Mutating an antibody Fv against a DUF2442 domain-containing protein

The target is a DUF2442 domain-containing protein from Bacteroidota: MYLSIKEVQPQNNFQLLLIYNNGEKRLFDMAPYLETGLFRELKDKNIFRTVKPSFDTIEWSNEADIDPEILYKNSVKIN

The starting heavy and light chains, each numbered sequentially, are: VH: EVQLVQSGPELKKPGASVKVSCKASGYTFTYYGINWVRQAPGQGLEWMGWIRTSSGKTTYADDFKGRFVFSLDTSVSTAYLQISSLKAEDTAVYYCERPSIFPNWGQGTLVTVSS VL: DIQVTQSPSSLSASVGDRVTITCITSTDIGYFLNWYQQKPGKVPKLLISGATVLIPGVPSRFSGSGSGTDFTLTISSLQPEDVATYYCLQDYDDVSTFGQGTKVEIK

The predicted pose of the binder on its target:
């Protein structure tokens, strides 16, 4: 089974709950990224909350996405 | 290590003003907003509002629109709460908080208002 | 501002009891509700984020449930160190709101 994101849930304070297909749950902190490129638009909660799984990562309605390796390595396991 | 260190306790008379400081360290200050929370003695927590440290934009809860002003000095990574025209009911501990999955709270600043 | 009603205001239970605390919001906030624990003389500690997400380091006897307007914090087996006041916080829009708090004591 390839490790992929089954579900992503926006959380408060620009955090993301990532649920992987192996059942692993992780919290990813977007706050450090919000000053760069397309991510600056995610400070708008209406855009931030559009996040969804896309291929091997996540994507927002403004077409921003994150390197799937960064997403996993820089998140904190919670289960 | 993320830390929020607040200024010391204040004893004030009604009608005076007070400015509470909250100095942040251990992270990039402009990446996270600062919440302000009040707790009167023996009472519950009250969310007062927050300031976006990247822009200085403020949001206040309804009960705190008026005499309560949030501000920043980003050159010293410090947030401020100023309360004007102090009233006895302003007596409380005031906390600053950096919201996160691991939120950090200042130690609280007791402001006492008595005649 | 979104109103939050927390109940009960206090409770007393024995060690090992299951404890539930409820928060009800005036409007649908999805899952954007946090739970905090505050012991006397201490700063609040985040237990549950986003209604259901247990923060790393928090004992597994704590759990959160609910979405929309009705939310519950459960302590599956109350321990002496759980004596504290518990608060929910709605964090849906730009203005957040604490519930009134629930003081938990041991009989």
């Amino acid at each position: 089974m390839y490790l992929s994101i089954k579900e992503v849930q926006p959380q408060n304070n620009f955090q993301l709950l990532l649920i992987y297909n192996n059942g692993e749950k992780r919290l990813f902190d977007m706050a450090p990224y919000l000053e760069t490129g397309l991510f600056r638009e995610l400070k708008d909660k209406n855009i931030f909350r559009t996040v969804k799984p896309s291929f091997d990562t996540i994507e927002w309605s403004n077409e921003a996405d994150i390197d799937p390796e960064i997403l996993y390595k820089n998140s904190v396991k919670i289960n | 290590e993320v830390q929020l260190v607040q200024s010391g306790p204040e004893l004030k008379k009604p009608g005076a003003s007070v400015k509470v400081s909250c100095k942040a360290s251990g992270y990039t200050f402009t990446y996270y907003g600062i919440n302000w929370v009040r707790q009167a003695p023996g009472q519950g927590l009250e969310w007062m509002g927050w300031i976006r440290t990247s822009s200085g934009k403020t949001t206040y809860a309804d009960d705190f629109k008026g005499r309560f002003v949030f501000s920043l000095d980003t050159s010293v990574s410090t947030a401020y709460l100023q309360i004007s025209s102090l009233k006895a009911e302003d007596t409380a501990v005031y906390y600053c908080e950096r919201p996160s999955i691991f939120p950090n709270w200042g130690q609280g600043t007791l402001v006492t208002v008595s005649s | 501002d979104i109103q939050v009603t927390q109940s009960p205001s206090s409770l007393s239970a024995s060690v090992g009891d299951r404890v539930t605390i409820t928060c009800i919001t005036s409007t649908d906030i999805g899952y954007f509700l946090n739970w905090y624990q505050q012991k006397p003389g201490k700063v609040p500690k985040l237990l549950i984020s986003g209604a259901t997400v247990l923060i790393p380091g928090v004992p597994s006897r704590f759990s959160g449930s609910g979405s929309g307007t009705d939310f519950t914090l459960t302590i599956s087996s109350l321990q002496p160190e759980d004596v504290a006041t518990y608060y929910c916080l709605q964090d849906y829009d730009d203005v957040s709101t604490f519930g009134q708090g629930t003081k938990v004591e041991i009989k």

All structures and binding outcomes here come from computer prediction, and none has been measured.

Mutant 1. Heavy Y31->I with light F32->Y ranks about level with the starting design. In CDR-H1, isoleucine keeps the tyrosine's contact with target P32 and adds A31. In CDR-L1, the new tyrosine hydrogen-bonds to target R49 and stays against Q11, but trades P10 for N12. These extra interactions bring no net predicted benefit, so the starting design remains the current lead.

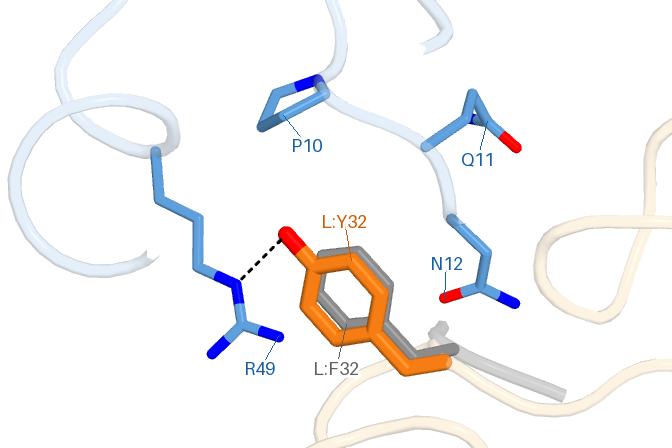
Light F32->Y beside target P10, Q11, N12 and R49, with the old side chain gray, the new one orange and the target's residues blue. These views use one predicted model apiece and draw its polar contacts as dashes; a bond that most other predictions lack is treated as absent in the text.

Mutant 2. Light Y31->K with light D93->G comes out far behind in the prediction. Light Y31 rests against target Q9 and P10 and hydrogen-bonds to the P10 backbone, while light D93, in CDR-L3, bonds to target K45 through its own backbone. The mutant cannot be placed reliably on the target. Losing the ring or loosening the loop with glycine could each be responsible.

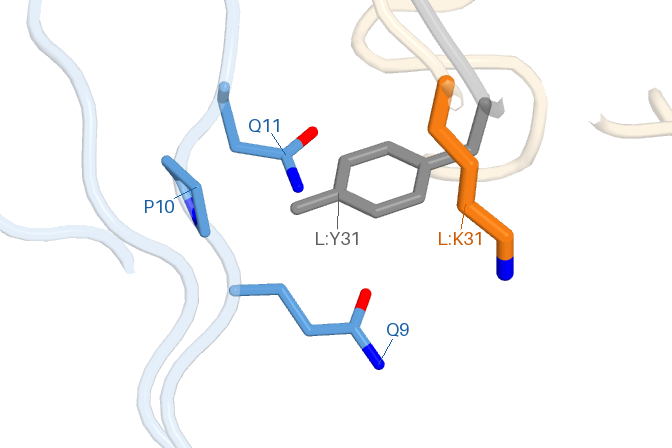
Light Y31->K with target Q9, P10 and Q11.

Mutant 3. Heavy P99->G, light S49->V and light D94->Y together rank worse. The CDR-H3 proline lies against target N13, whereas framework S49 and CDR-L3 D94 only graze target Q11 and K45, respectively. With no dependable model of the new complex, the cause is open, though the mutant gives up both a rigid loop residue and an acid near a lysine.

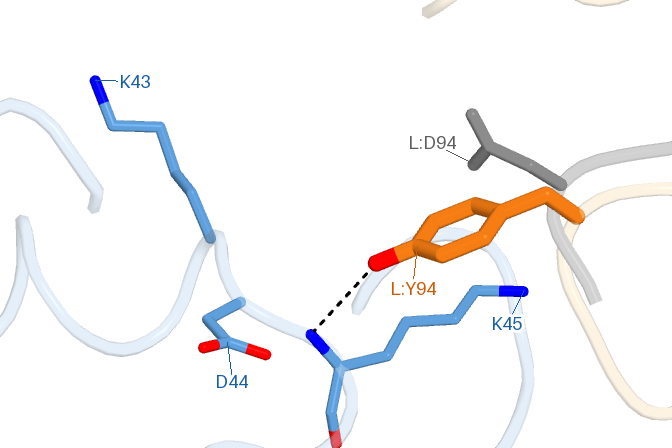
Light D94->Y with target K43, D44 and K45.

Mutant 4. Heavy Y31->D alone gives a large predicted loss, and the binding geometry becomes uncertain. The tyrosine covers target P32, a nonpolar ring in a helix. Isoleucine also makes that contact in mutant 1, which suggests that the site needs a hydrophobic surface that a short, charged aspartate cannot supply.

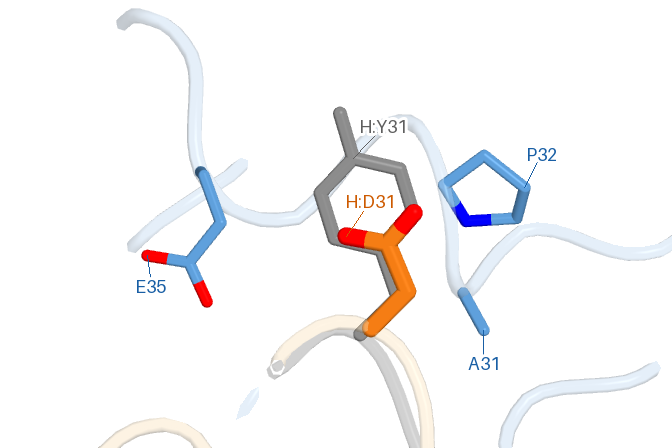
Heavy Y31->D, laid onto the earlier design's pose, with target A31, P32 and E35.

Mutant 5. Light S49->F, light L54->K and light D93->P rank much lower. In the current lead, light S49 brushes target Q11, L54 in CDR-L2 brushes I78, and the D93 backbone bonds to K45. The prediction finds no convincing arrangement for the mutant. Phenylalanine may crowd the interface, or proline may distort CDR-L3, but their effects cannot be separated.

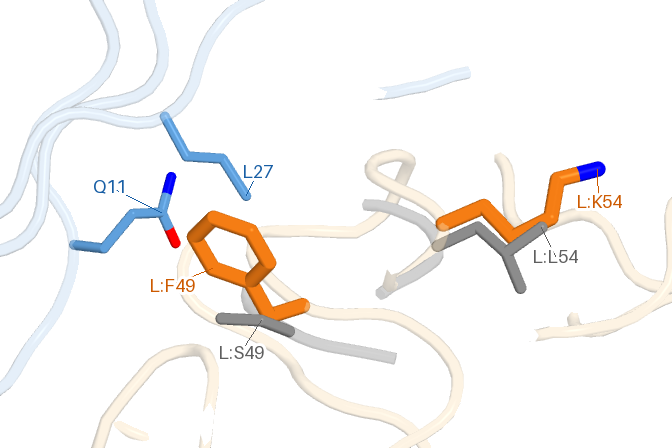
Light S49->F and L54->K with target Q11 and L27.

Mutant 6. With heavy Y32->A, the design falls far behind in the prediction and has no well-defined position on the target. This CDR-H1 tyrosine hydrogen-bonds to target D29 and sits against D29 and A31. Alanine has neither its reach nor its hydroxyl, so this single mutation points to the tyrosine as an anchor.

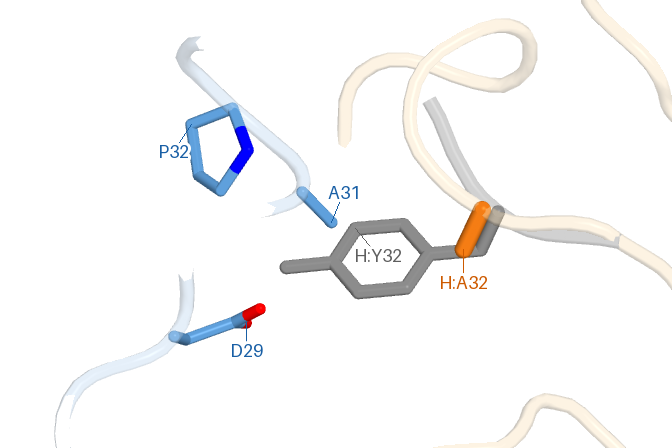
Heavy Y32->A with target D29, A31 and P32.

Mutant 7. Heavy F102->V with light Y92->W comes out ahead in the prediction. In CDR-L3, tryptophan keeps both the backbone hydrogen bond and the close contact with target R49, and its broader ring may suit the arginine better. Heavy position 102, in CDR-H3, has no lasting target contact in either form, but nearby heavy S100 gains a backbone hydrogen bond to target Q15. Either mutation could account for the gain, and both enter the current lead.

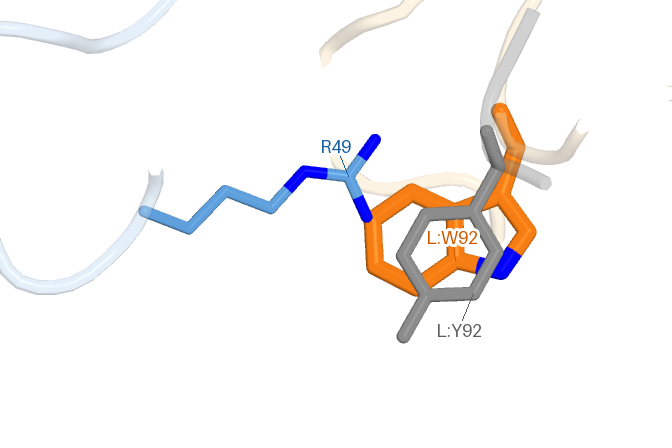
Light Y92->W with target R49.

Mutant 8. Combining heavy Y32->H, light G50->L and light D94->I produces a large predicted loss. In the current lead, heavy Y32 engages target D29, A31 and P32, light G50 in CDR-L2 skims Q11, and light D94 forms a salt bridge with K45. The new complex is too uncertain to interpret. A shorter ring, added bulk and a missing charge are all plausible causes.

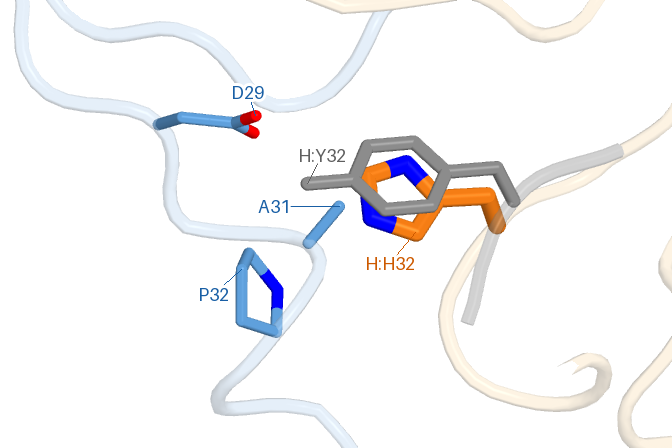
Heavy Y32->H with target D29, A31 and P32.

Mutant 9. Heavy P99->M ranks better and becomes the current lead. Methionine makes only slight contact with target N13, where proline sits snugly. The backbone hydrogen bond of heavy S100 moves from target Q15 to N13, and heavy Y32 loses touch with target P32. The loop may settle differently without proline, but these contacts do not clearly explain the gain.

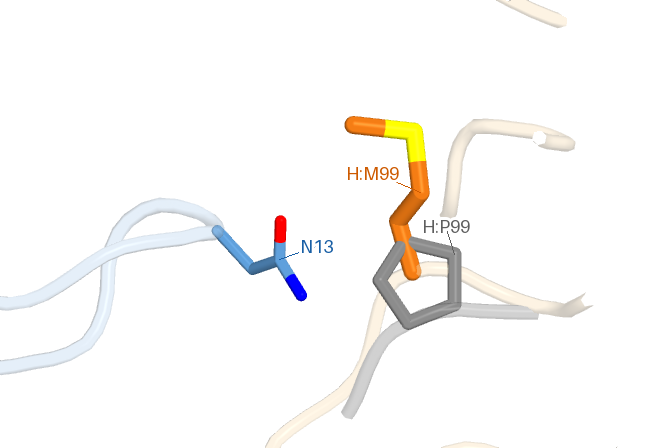
Heavy P99->M with target N13.

Mutant 10. Heavy Y31->D, now made in the methionine-bearing lead, again ranks far worse. The tyrosine still lies against target P32 before the mutation, and no reliable complex emerges after it. The same result in a different background strengthens the case for a nonpolar side chain here.

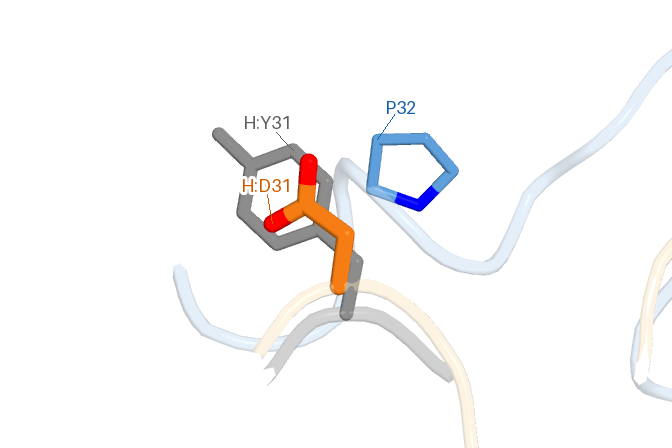
Heavy Y31->D with target P32.

Mutant 11. Heavy G33->L, heavy M99->P and light G30->S yield a predicted gain and are all carried forward. With proline back against target N13, heavy S100 bonds to Q15 again and heavy Y32 regains P32, while light Y31 loses its side-chain fit against P10. Neither glycine, in CDR-H1 and CDR-L1, contacts the target consistently, nor do their replacements. Yet those replacements are all that separates this design from mutant 7, so they may help indirectly by restraining the loops.

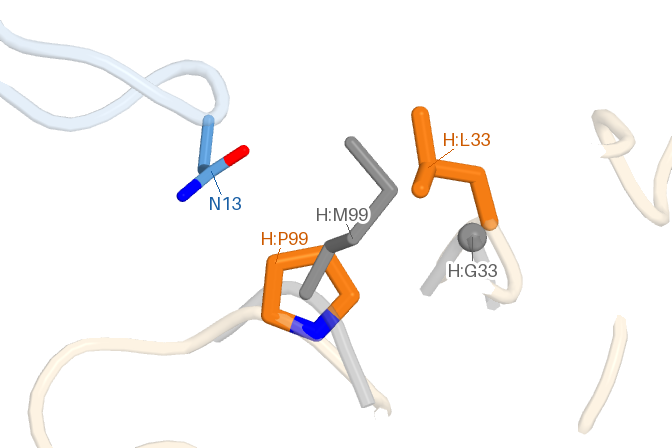
Heavy M99->P and G33->L with target N13.

Mutant 12. Heavy Y31->F, heavy P99->V and light Y31->H rank lower than the current lead. Each preserves its local role: phenylalanine meets target P32, valine meets N13, and histidine bonds to the P10 backbone while also reaching Q9. Elsewhere, heavy S54 gains contact with target E35, but heavy Y32 loses both its hydrogen bond and its contact with D29. That indirect loss may explain the result.

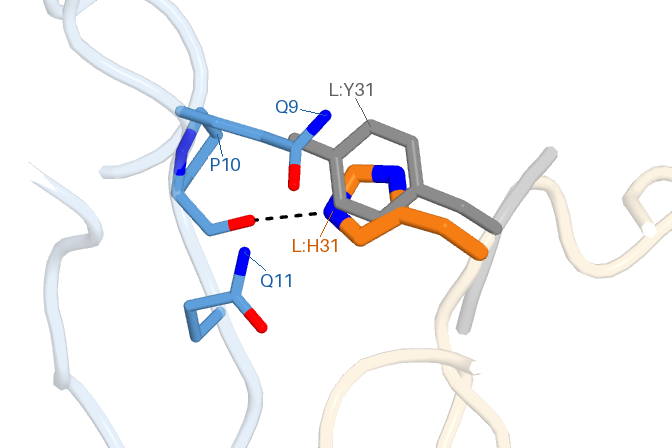
Light Y31->H with target Q9, P10 and Q11.

Mutant 13. Heavy R52->V comes out behind in the prediction. This CDR-H2 arginine only just reaches target F14 and K43, and valine makes no regular contact, although light Y31 settles back against target P10. Such faint contacts explain little, and the arginine may instead support the surrounding loops.

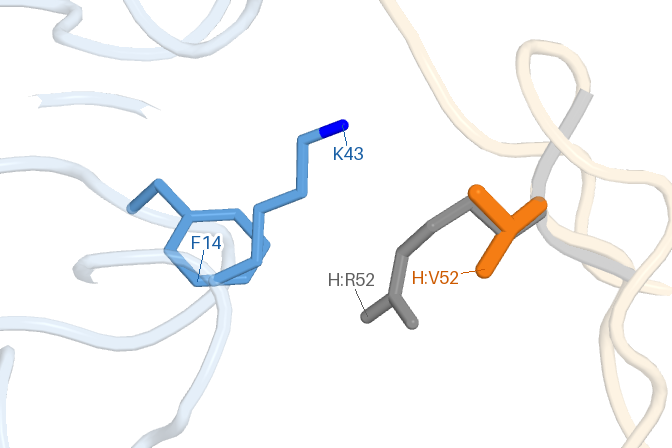
Heavy R52->V with target F14 and K43.

Mutant 14. Heavy Y32->R with light P56->R ranks far lower. The heavy arginine forms a salt bridge with target D29 and keeps A31, but loses P32. The light arginine, in CDR-L2, gives up proline's contact with target I78, and light V53 leaves L27. Light D91 trades its hydrogen bond to target N12 for a backbone bond to K45, and light Y31 regains P10. The new charge pair apparently cannot offset the lost nonpolar contacts.

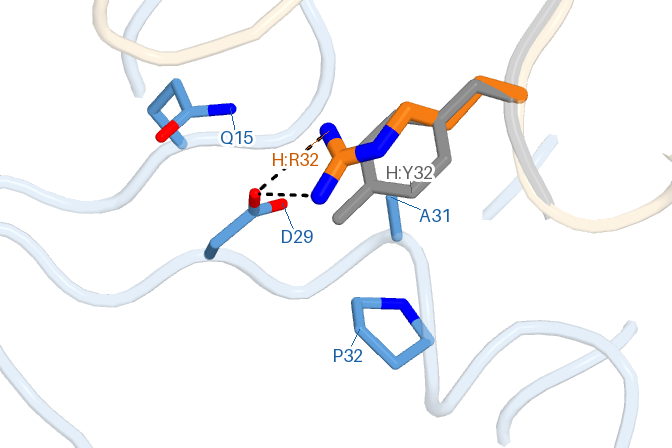
Heavy Y32->R with target Q15, D29, A31 and P32.

Mutant 15. Heavy Y32->G, heavy I101->Q and light D93->H bring a steep predicted loss, with no trustworthy docking arrangement. Heavy I101, in CDR-H3, normally nestles against target Q15, L27 and D29, and glutamine is a more polar partner for that leucine. The light D93 backbone bond to target K45 may also be disturbed. Given mutant 6, removing the heavy Y32 ring could be enough on its own.

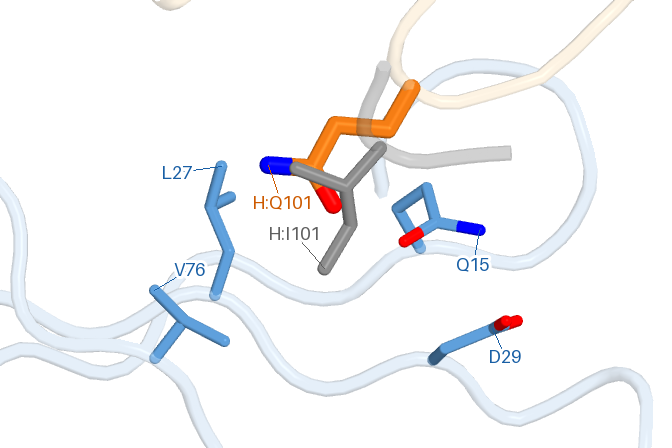
Heavy I101->Q with target Q15, L27, D29 and V76.

Mutant 16. Heavy R52->E, heavy S100->K and light S49->N rank worse. Glutamate forms a salt bridge with target K43, lysine forms one with D29 in place of serine's backbone bond to Q15, and asparagine hydrogen-bonds to Q11. Heavy S54 also bonds to target K43, and light Y31 regains P10. The added contacts do not explain the loss, though polar groups must shed water to pair up and may gain little overall.

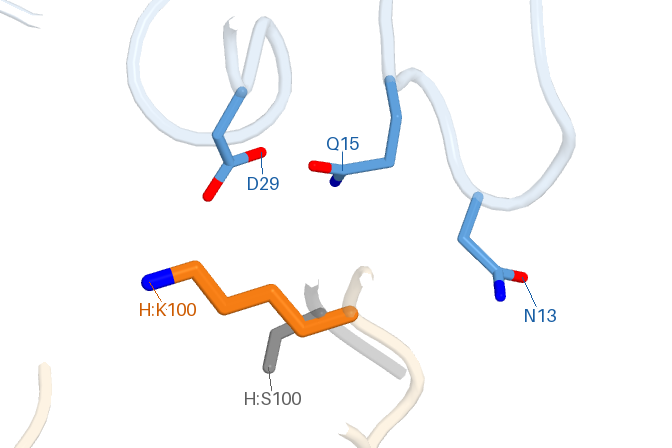
Heavy S100->K with target N13, Q15 and D29.

Mutant 17. Heavy Y32->F, heavy P99->V and heavy S100->N come out well behind in the prediction, a large loss. Valine keeps the contact with target N13, and asparagine keeps the backbone bond to Q15. Phenylalanine still covers target A31 and P32 but, lacking the hydroxyl, no longer engages D29. This echoes mutant 12, although both also carry heavy V99, so the hydroxyl's role is not isolated.

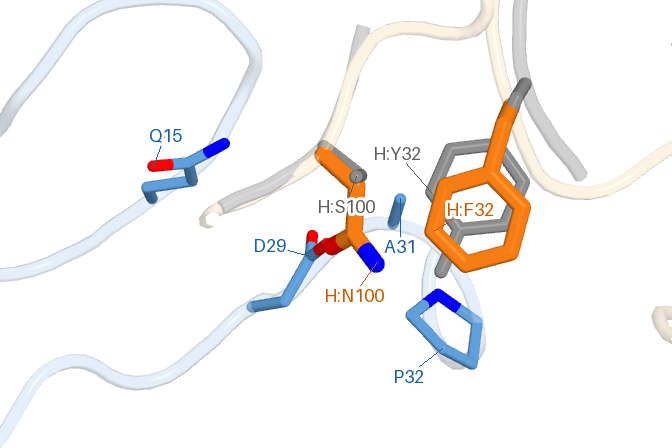
Heavy Y32->F and S100->N with target Q15, D29, A31 and P32.

Mutant 18. Heavy R52->Q with light F32->L ranks much worse. Glutamine retains only a faint touch on target K43. Light F32 spans target Q11, N12 and R49, whereas leucine keeps just Q11. An aromatic ring probably fits this spot better, as tyrosine's tolerance in mutant 1 suggests, but losing heavy R52 may contribute too.

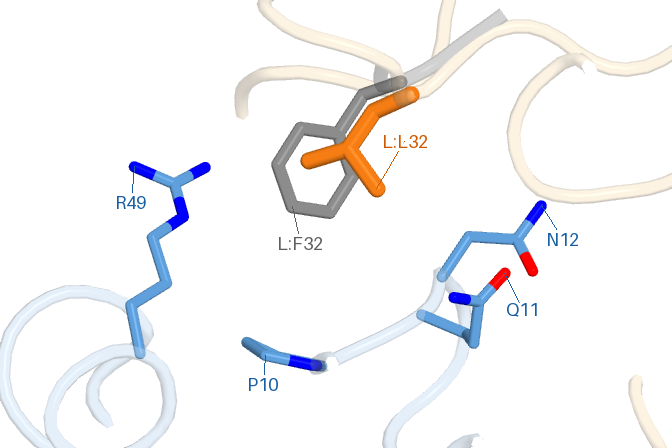
Light F32->L with target P10, Q11, N12 and R49.

The best design overall is mutant 11, which carries heavy G33->L and F102->V and light G30->S and Y92->W. It ranks far above the starting design, and its interface is predicted with confidence.

Its sequences are: VH: EVQLVQSGPELKKPGASVKVSCKASGYTFTYYLINWVRQAPGQGLEWMGWIRTSSGKTTYADDFKGRFVFSLDTSVSTAYLQISSLKAEDTAVYYCERPSIVPNWGQGTLVTVSS VL: DIQVTQSPSSLSASVGDRVTITCITSTDISYFLNWYQQKPGKVPKLLISGATVLIPGVPSRFSGSGSGTDFTLTISSLQPEDVATYYCLQDWDDVSTFGQGTKVEIK

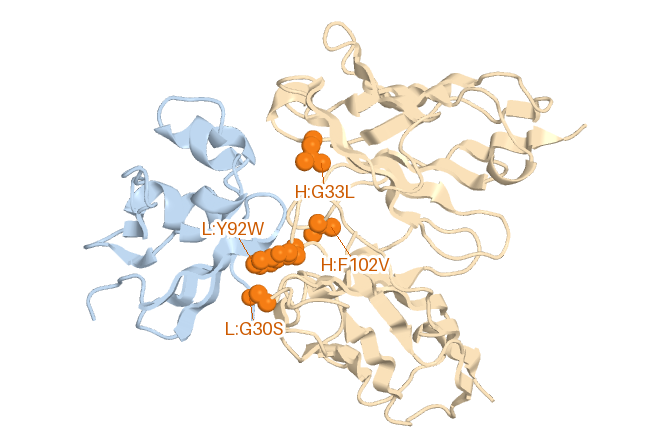
The whole final complex, with the target pale blue, the binder pale orange and the side chains that differ from the start as orange spheres.

Against this target, the predictions favor hydrophobic cover for P32 from heavy position 31, and a tyrosine at heavy 32 that lies on A31 and P32 while hydrogen-bonding to D29. They favor aromatic rings beside target R49, namely light F32, which also meets Q11 and N12, and light W92. Nonpolar heavy I101 and light V53 meet target L27, and light P56 meets I78. Heavy position 99, by target N13, accommodates proline or methionine.

Hydrogen bonds complete the modelled interface: light Y31 to the target P10 backbone, light D91 to N12, heavy S54 to E35, and the backbones of heavy S100, light W92 and light D93 to Q15, R49 and K45, respectively.

The predictions argue against aspartate at heavy 31, shrinking heavy Y32 and swapping heavy R52 for valine. Every mutant that replaces heavy Y32 or light D93 ranks far worse, though most carry other mutations. New salt bridges do not rescue the mutants that gain them, so the favored approach is to keep the aromatic and nonpolar contacts and explore the loop residues that support them.